Biochemist: The target is an S-type pyocin domain-containing protein from Serratia.

Target sequence: MILSGIYGETNAKGKYSGRDYNTDKAGGPIQNLDWRTANIDRAGVDKVKLHTGRFMESPESKVMIDRLEKVLQGKLQAMETDKRFYTHEIRELERYQNLGIKDGEIPENYDEVWNNTHAAPLEDYKIDERTQSLYTPEAEEAYRKAEEGT

Starting minibinder: QKKKKKKKMKKKKKRLMKFAREIKRELGIPPSEQRDLRRNFLIFLRLHPGASLEEQEAILKRLLRNLFLGNEEAYRRAVKLLRRFIEAQKQ

Computed backbone of the complex, before any changes:
Amino acid sequence: MILSGIYGETNAKGKYSGRDYNTDKAGGPIQNLDWRTANIDRAGVDKVKLHTGRFMESPESKVMIDRLEKVLQGKLQAMETDKRFYTHEIRELERYQNLGIKDGEIPENYDEVWNNTHAAPLEDYKIDERTQSLYTPEAEEAYRKAEEGT
Amino acid sequence: QKKKKKKKMKKKKKRLMKFAREIKRELGIPPSEQRDLRRNFLIFLRLHPGASLEEQEAILKRLLRNLFLGNEEAYRRAVKLLRRFIEAQKQ
């Protein structure tokens, strides 16, 4: 066993994510999940908010969360992008929890943990972000504007 | 107080985000990972608001190593930019 606490160690390349990641530090084995069957509800949206709030300011996530709130209010019909974002963020949170990371906690090796738990849900759901975005064009524009303003 | 601490942090954030943009511009971060750089730098600010320049360099260097895993040339160039970023803060 290589010292599994060595930061940056990877042992696989994600078939869909294209990321090098560590399958032993991703919060459990890859599963076969389907984002198309997502039912967006209050409990799930609260989980999305919990997890995205861990990472502080994300203008693209804020746009997507505002969309999810409108879906809950019946003011917006969920699109495929909404379902992918929703399921991805919840699954990422689950993988953080499986690693023993408390809600709101940012571990010392946060870049390694995030990479592994971001890559793995993309494999769980078979999402290639290049063709199946997690963000609407409006959310991507919000990111672009924030990046230009800082 | 609260206002002064917020102003100081806003300045630190602006400086760090400018550095992140320089890395993106000079090295051409792949689109799938462009958000990684910004995310990790924002987390750095949250966890290390009082970091010394030595601590900043060490932590940011680790983050750049992870971002450019498997690309030694990009990493070397990123470290060069990091050293300039740190030196600019000394004066």
């Amino acid at each position: 066993m290589i010292l599994s606490g060595i930061y940056g160690e990877t042992n696989a390349k994600g078939k869909y994510s294209g990321r090098d990641y560590n399958t032993d530090k991703a919060g459990g084995p890859i599963q076969n999940l389907d984002w198309r069957t997502a039912n967006i509800d209050r409990a799930g949206v609260d989980k999305v908010k919990l997890h995205t709030g861990r990472f502080m300011e994300s203008p693209e996530s804020k746009v997507m969360i505002d969309r999810l709130e409108k879906v809950l209010q019946g003011k917006l019909q969920a699109m495929e992008t909404d379902k992918r974002f929703y399921t991805h963020e919840i699954r990422e949170l689950e993988r953080y929890q499986n690693l023993g990371i408390k809600d709101g906690e940012i571990p010392e090796n946060y870049d390694e943990v995030w990479n592994n738990t971001h890559a793995a849900p993309l494999e769980d759901y078979k999402i290639d972000e290049r063709t199946q975005s997690l963000y609407t064009p409006e959310a991507e524009e919000a990111y672009r504007k924030a990046e230009e303003g800082t | 107080q609260k206002k002064k601490k917020k102003k100081k942090m806003k300045k630190k954030k602006k400086r760090l985000m400018k550095f992140a943009r320089e890395i993106k511009r000079e090295l051409g971060i792949p689109p799938s990972e462009q958000r990684d750089l910004r995310r990790n730098f924002l987390i750095f600010l949250r966890l290390h608001p009082g970091a010394s320049l030595e601590e900043q360099e060490a932590i940011l260097k680790r983050l750049l190593r992870n971002l450019f895993l498997g690309n030694e040339e990009a990493y070397r160039r990123a470290v060069k930019l990091l050293r300039r970023f740190i030196e600019a803060q000394k004066q």

Structural biologist: Every structure and outcome here is computed, not measured in an experiment.

Biochemist: The first trial is N66T, in the binder's third helix, where Asn66 hydrogen-bonds to target Asp111. What happens?

Structural biologist: The modelled interaction gets much stronger, so this becomes the parent for further swaps. Thr66 keeps that bond and nestles against target Asp111, Trp114 and Asn115. Its methyl group probably adds packing while its hydroxyl does the polar job.

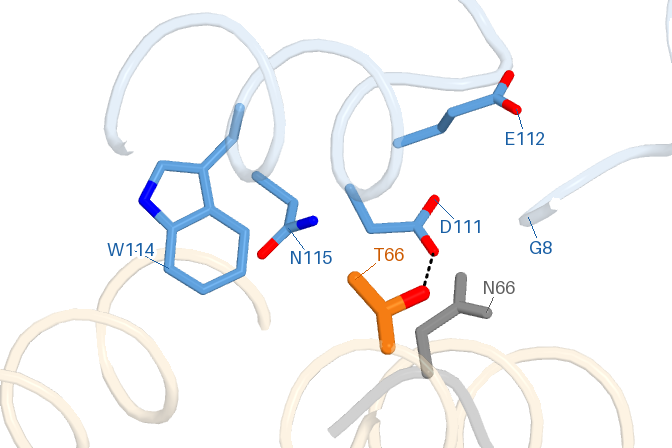
N66T beside target Asp111, Trp114 and Asn115, with the old side chain gray, the new one orange and target residues blue. Only one of the repeated predictions is pictured each time, with dashes for its possible hydrogen bonds; the discussion ignores those that don't recur across predictions.

Biochemist: What about K13W and K24Q in helix 1, with L42F in helix 2? The lysines form salt bridges to target Glu57 and Glu147, respectively, and Leu42 rests against that same Glu57.

Structural biologist: Predicted binding is sharply reduced, and the parent stays. No reliable bound arrangement emerges, so contacts cannot tell us which swap matters.

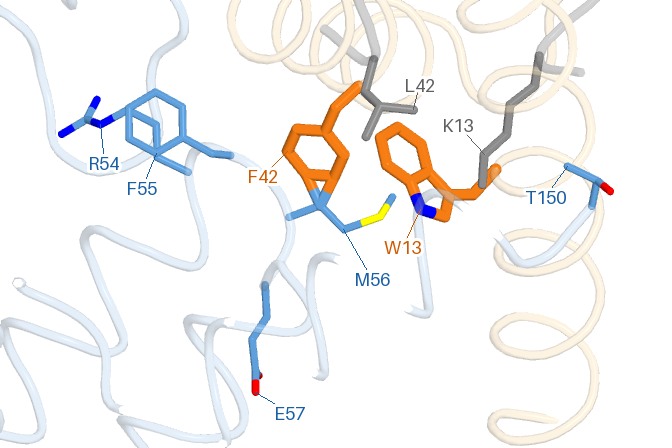
L42F and K13W with target Phe55, Met56, Glu57 and Thr150.

Biochemist: Take S32Y, N40L and L47K in helix 2. Ser32 grazes target Arg19 and Glu129, while Asn40 and Leu47 lie against target Tyr110.

Structural biologist: The trio comes out ahead in the prediction and is carried forward. Tyr32 meets target Glu129 and Arg130, and Leu40 meets target Asp111 and Trp114. Lys47 keeps the Tyr110 contact, adding a salt bridge to target Glu108 and a hydrogen bond to the target's Ile106 backbone. Packing and charge pairing may both help, but no swap can be singled out.

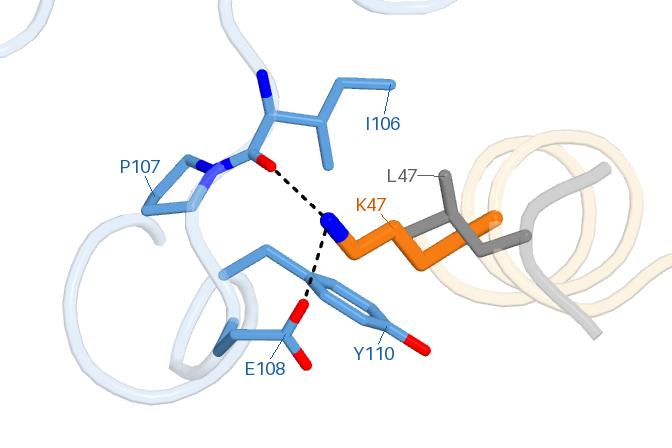
L47K beside target Ile106, Glu108 and Tyr110.

Biochemist: How about R39Q, I43V and L63F? In helix 2, Arg39 touches target Phe55 and pairs with target Glu92, while Ile43 contacts target Phe55, Ile106 and Tyr110. Leu63, in helix 3, sits against target Tyr110 and Asp111.

Structural biologist: That variant is far less likely to bind, by the model, and is dropped. Gln39 loses the salt bridge, Val43 keeps its neighbors, and Phe63 only brushes Asp111. The binder shifts, and its Arg62 and Thr66 lose hydrogen bonds. The bulkier ring might displace helix 3, though that swap isn't isolated.

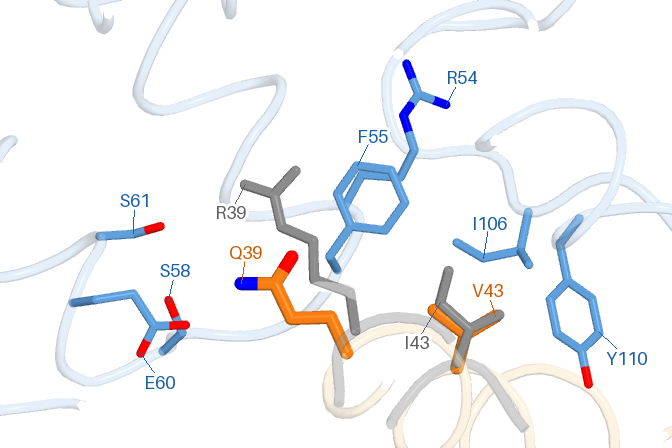
I43V and R39Q near target Phe55, Ile106 and Tyr110.

Biochemist: And L69K, at a binder loop residue touching target Thr10?

Structural biologist: It is predicted to impair binding, so leucine stays. Lys69 still touches Thr10, reaches target Asp20 and hydrogen-bonds to target Asn115. Binder Thr66 loses a backbone bond to target Arg19, but these mixed changes don't clearly explain the decline.

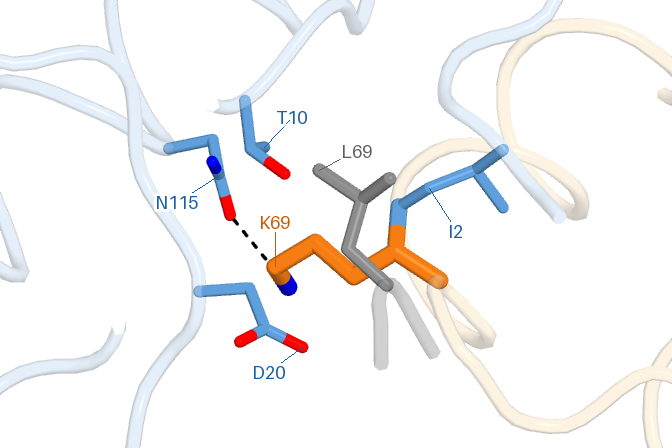
L69K with target Thr10, Asp20 and Asn115.

Biochemist: Binder Leu42 now only skims target Phe55 and Met56. What does L42V do?

Structural biologist: Predicted binding is essentially unchanged, and the parent stands. Val42 settles against Met56, suggesting a smaller hydrophobic side chain is enough here.

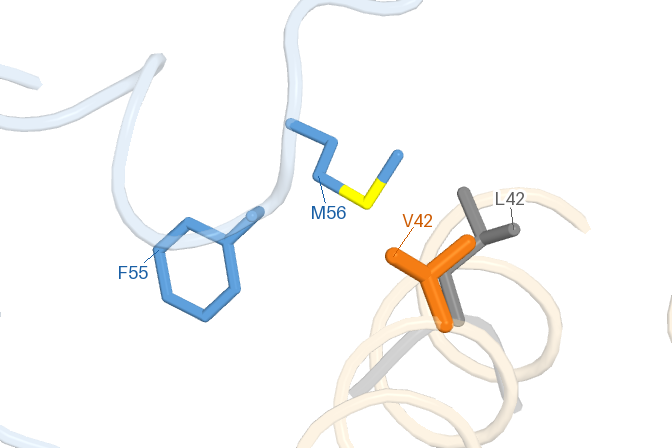
L42V beside target Phe55 and Met56.

Biochemist: What of Y32H, where the tyrosine lies along target Glu129 and Arg130?

Structural biologist: The two come out about level in the prediction, so tyrosine remains. His32 has the same partners, and either flat ring seems able to cover them.

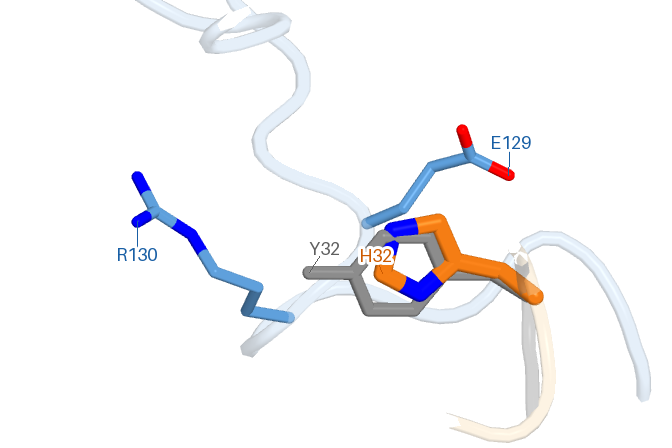
Y32H with target Glu129 and Arg130.

Biochemist: Then R39Y, replacing the arginine that contacts target Phe55 and Glu92?

Structural biologist: The modelled interaction holds about steady, and the swap isn't kept. Tyr39 finds no consistent partner, which suggests the arginine's contacts, salt bridge included, contribute little.

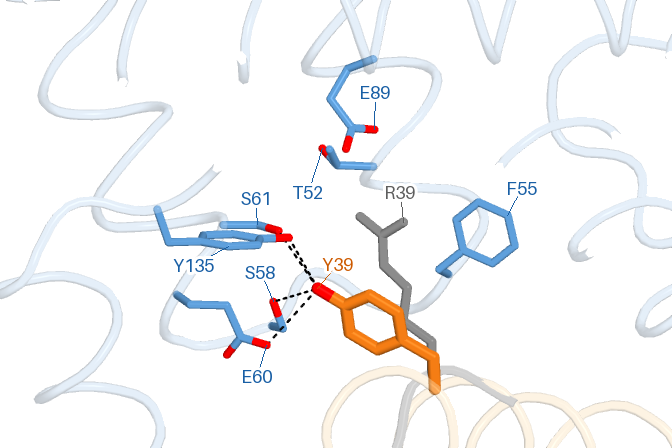
R39Y near target Phe55, Glu60 and Tyr135.

Biochemist: In helix 3, Arg62 hydrogen-bonds to the target's Tyr7 and Glu108 backbone, and forms a salt bridge with target Asp111. How does R62M fare?

Structural biologist: It falls far behind in the prediction, so arginine stays. The variant cannot be placed on the target with confidence. Methionine is long but lacks arginine's charge and hydrogen-bond donors, which probably anchor this helix.

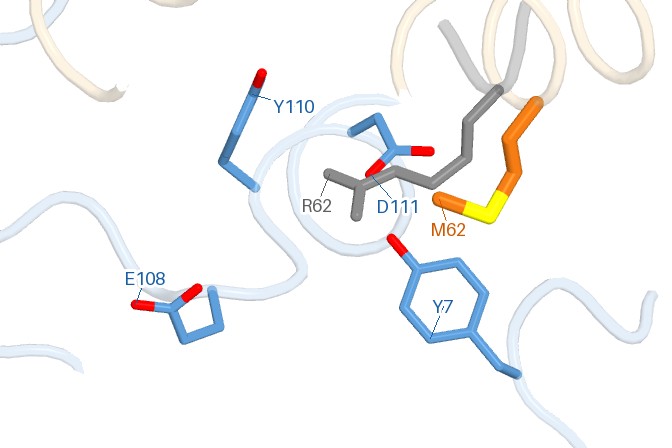
R62M laid onto the parent's pose, with target Tyr7, Glu108 and Asp111.

Biochemist: Consider R21D, R39N and L40N. Arg21, in helix 1, touches target Glu147; Arg39 meets target Phe55 and Glu92; Leu40 rests on target Asp111 and Trp114.

Structural biologist: The modelled interaction gets much weaker, and all three are discarded. There is no dependable complex to inspect. Asp21 might repel Glu147, and returning to Asn40 might cost hydrophobic packing, but their effects can't be separated.

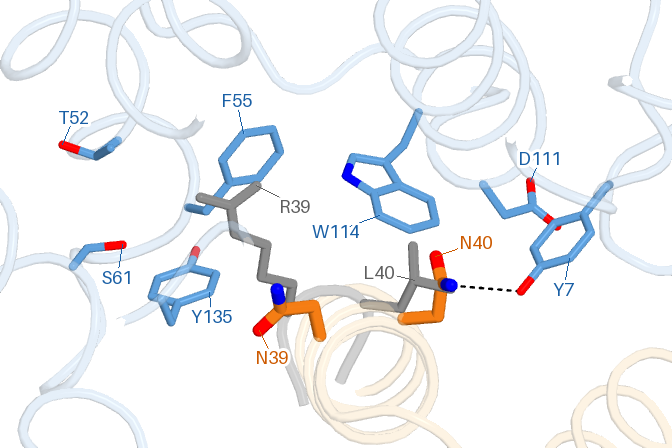
L40N and R39N with target Phe55, Asp111 and Trp114.

Biochemist: What about R21G alone, at that contact with target Glu147?

Structural biologist: By the model, it is about as likely to bind, and the parent is retained. Gly21 hardly reaches Glu147, so the arginine side chain appears dispensable in this parent.

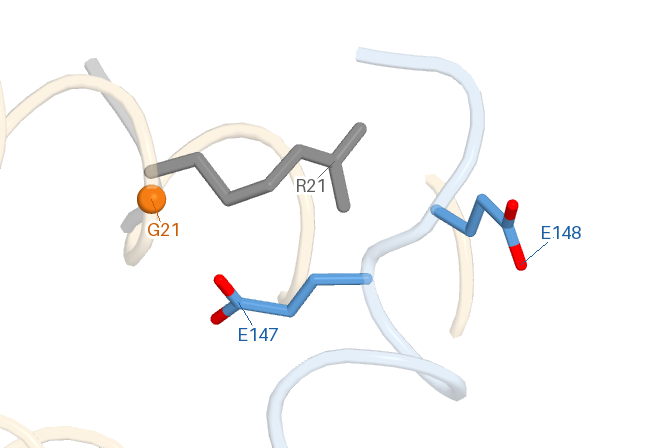
R21G beside target Glu147 and Glu148.

Biochemist: Leu67, in helix 3, hydrogen-bonds through its backbone to target Arg19. What follows from L67F?

Structural biologist: Predicted binding is improved, making this the new parent. Phe67 preserves the backbone bond and reaches target Trp114, probably supplying useful aromatic packing. Binder Lys24 also gains bonds to target Tyr143 and Glu147.

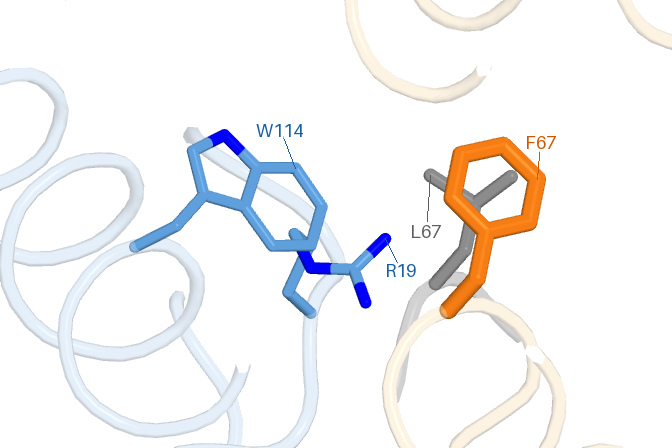
L67F with target Arg19 and Trp114.

Biochemist: And F67S, at the same position against target Arg19 and Trp114?

Structural biologist: The modelled interaction gets weaker, so phenylalanine stays. Ser67 loses both the Trp114 contact and the backbone bond, only grazing Arg19. All three residues tried here fit a preference for hydrophobic bulk.

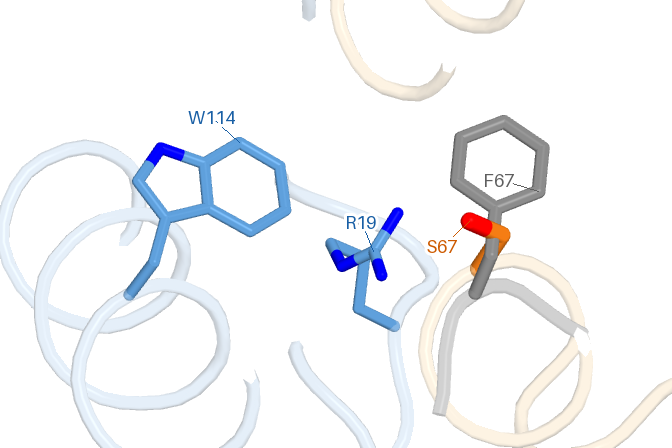
F67S with target Arg19 and Trp114.

Biochemist: In this parent, binder Arg39 simply leans on target Phe55. What does R39K do?

Structural biologist: It makes little difference to predicted binding and isn't adopted. Lys39 leans on Phe55 too, consistent with a tolerant position.

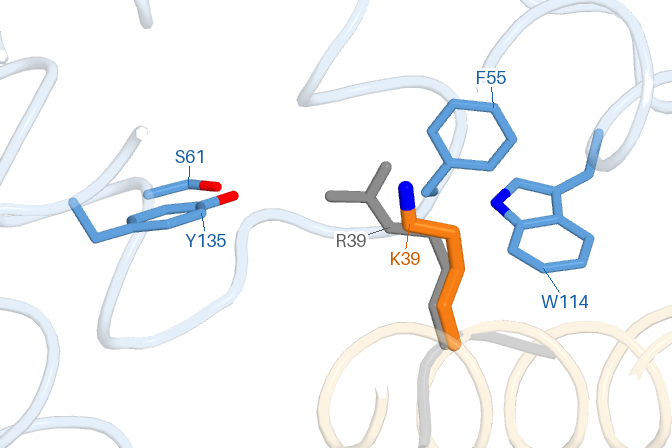
R39K near target Phe55, Trp114 and Tyr135.

Biochemist: How about R21V, R39G and L40H together? Arg21 now hydrogen-bonds to target Glu147 and Thr150, Arg39 touches target Phe55, and Leu40 contacts target Tyr110, Asp111 and Trp114.

Structural biologist: The combination is predicted to impair binding and is set aside. Val21 touches Glu147 without those bonds, Gly39 scarcely meets Phe55, and His40 keeps leucine's neighbors. The binder moves, and its Arg35 loses a salt bridge to target Glu140. Glycine may loosen helix 2, or histidine may suit the aromatic patch less well, but neither is tested alone.

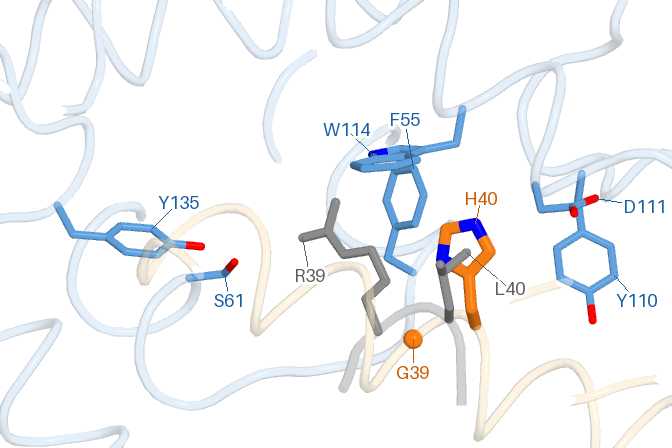
L40H and R39G with target Phe55, Tyr110, Asp111 and Trp114.

Biochemist: What about I43M, where the isoleucine sits against target Phe55 and Tyr110?

Structural biologist: Predicted binding stays much the same, so isoleucine remains. Met43 keeps both contacts and adds target Ile106, suggesting either hydrophobic shape fits.

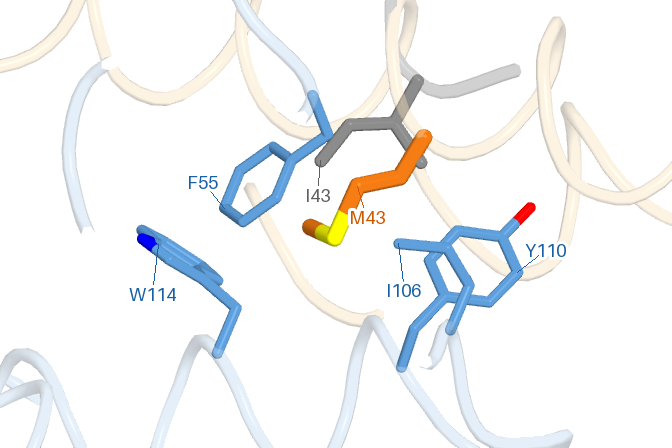
I43M beside target Phe55, Ile106 and Tyr110.

Biochemist: Which design is best overall?

Structural biologist: The one carrying S32Y, N40L, L47K, N66T and L67F. It comes out far ahead of the start in the prediction, with a confidently modelled interface.

Final sequence: QKKKKKKKMKKKKKRLMKFAREIKRELGIPPYEQRDLRRLFLIFLRKHPGASLEEQEAILKRLLRTFFLGNEEAYRRAVKLLRRFIEAQKQ

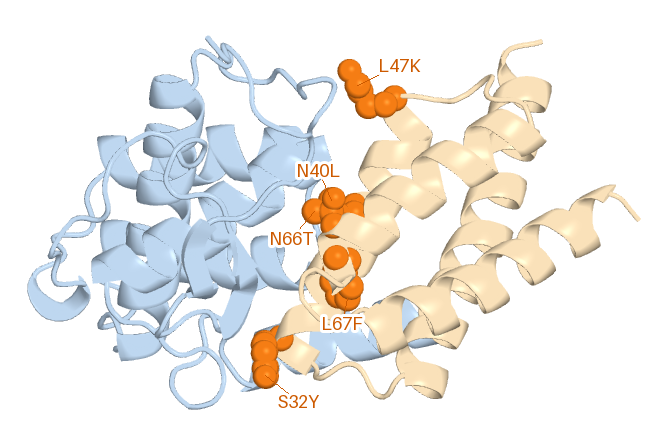
The whole final complex, with the target pale blue, the binder pale orange and side chains that differ from the start as orange spheres.

Biochemist: So what does this target want from a binder?

Structural biologist: The predictions favor close packing around target Tyr110 and Trp114, with polar partners for target Asp111 and Glu108. The clearest evidence lies in binder helix 3: arginine at 62 for charge and hydrogen bonds, threonine at 66 for bonding plus packing, and an aromatic ring at 67. In helix 2, they favor a ring at 32, leucine at 40 and lysine at 47 as a group, alongside a hydrophobic residue at 43.

Binder positions 21, 39 and 42 tolerate the single swaps tried. The predictions argue against methionine at 62, serine at 67 and lysine at 69, and that lysine shows that extra contacts need not mean stronger modelled binding.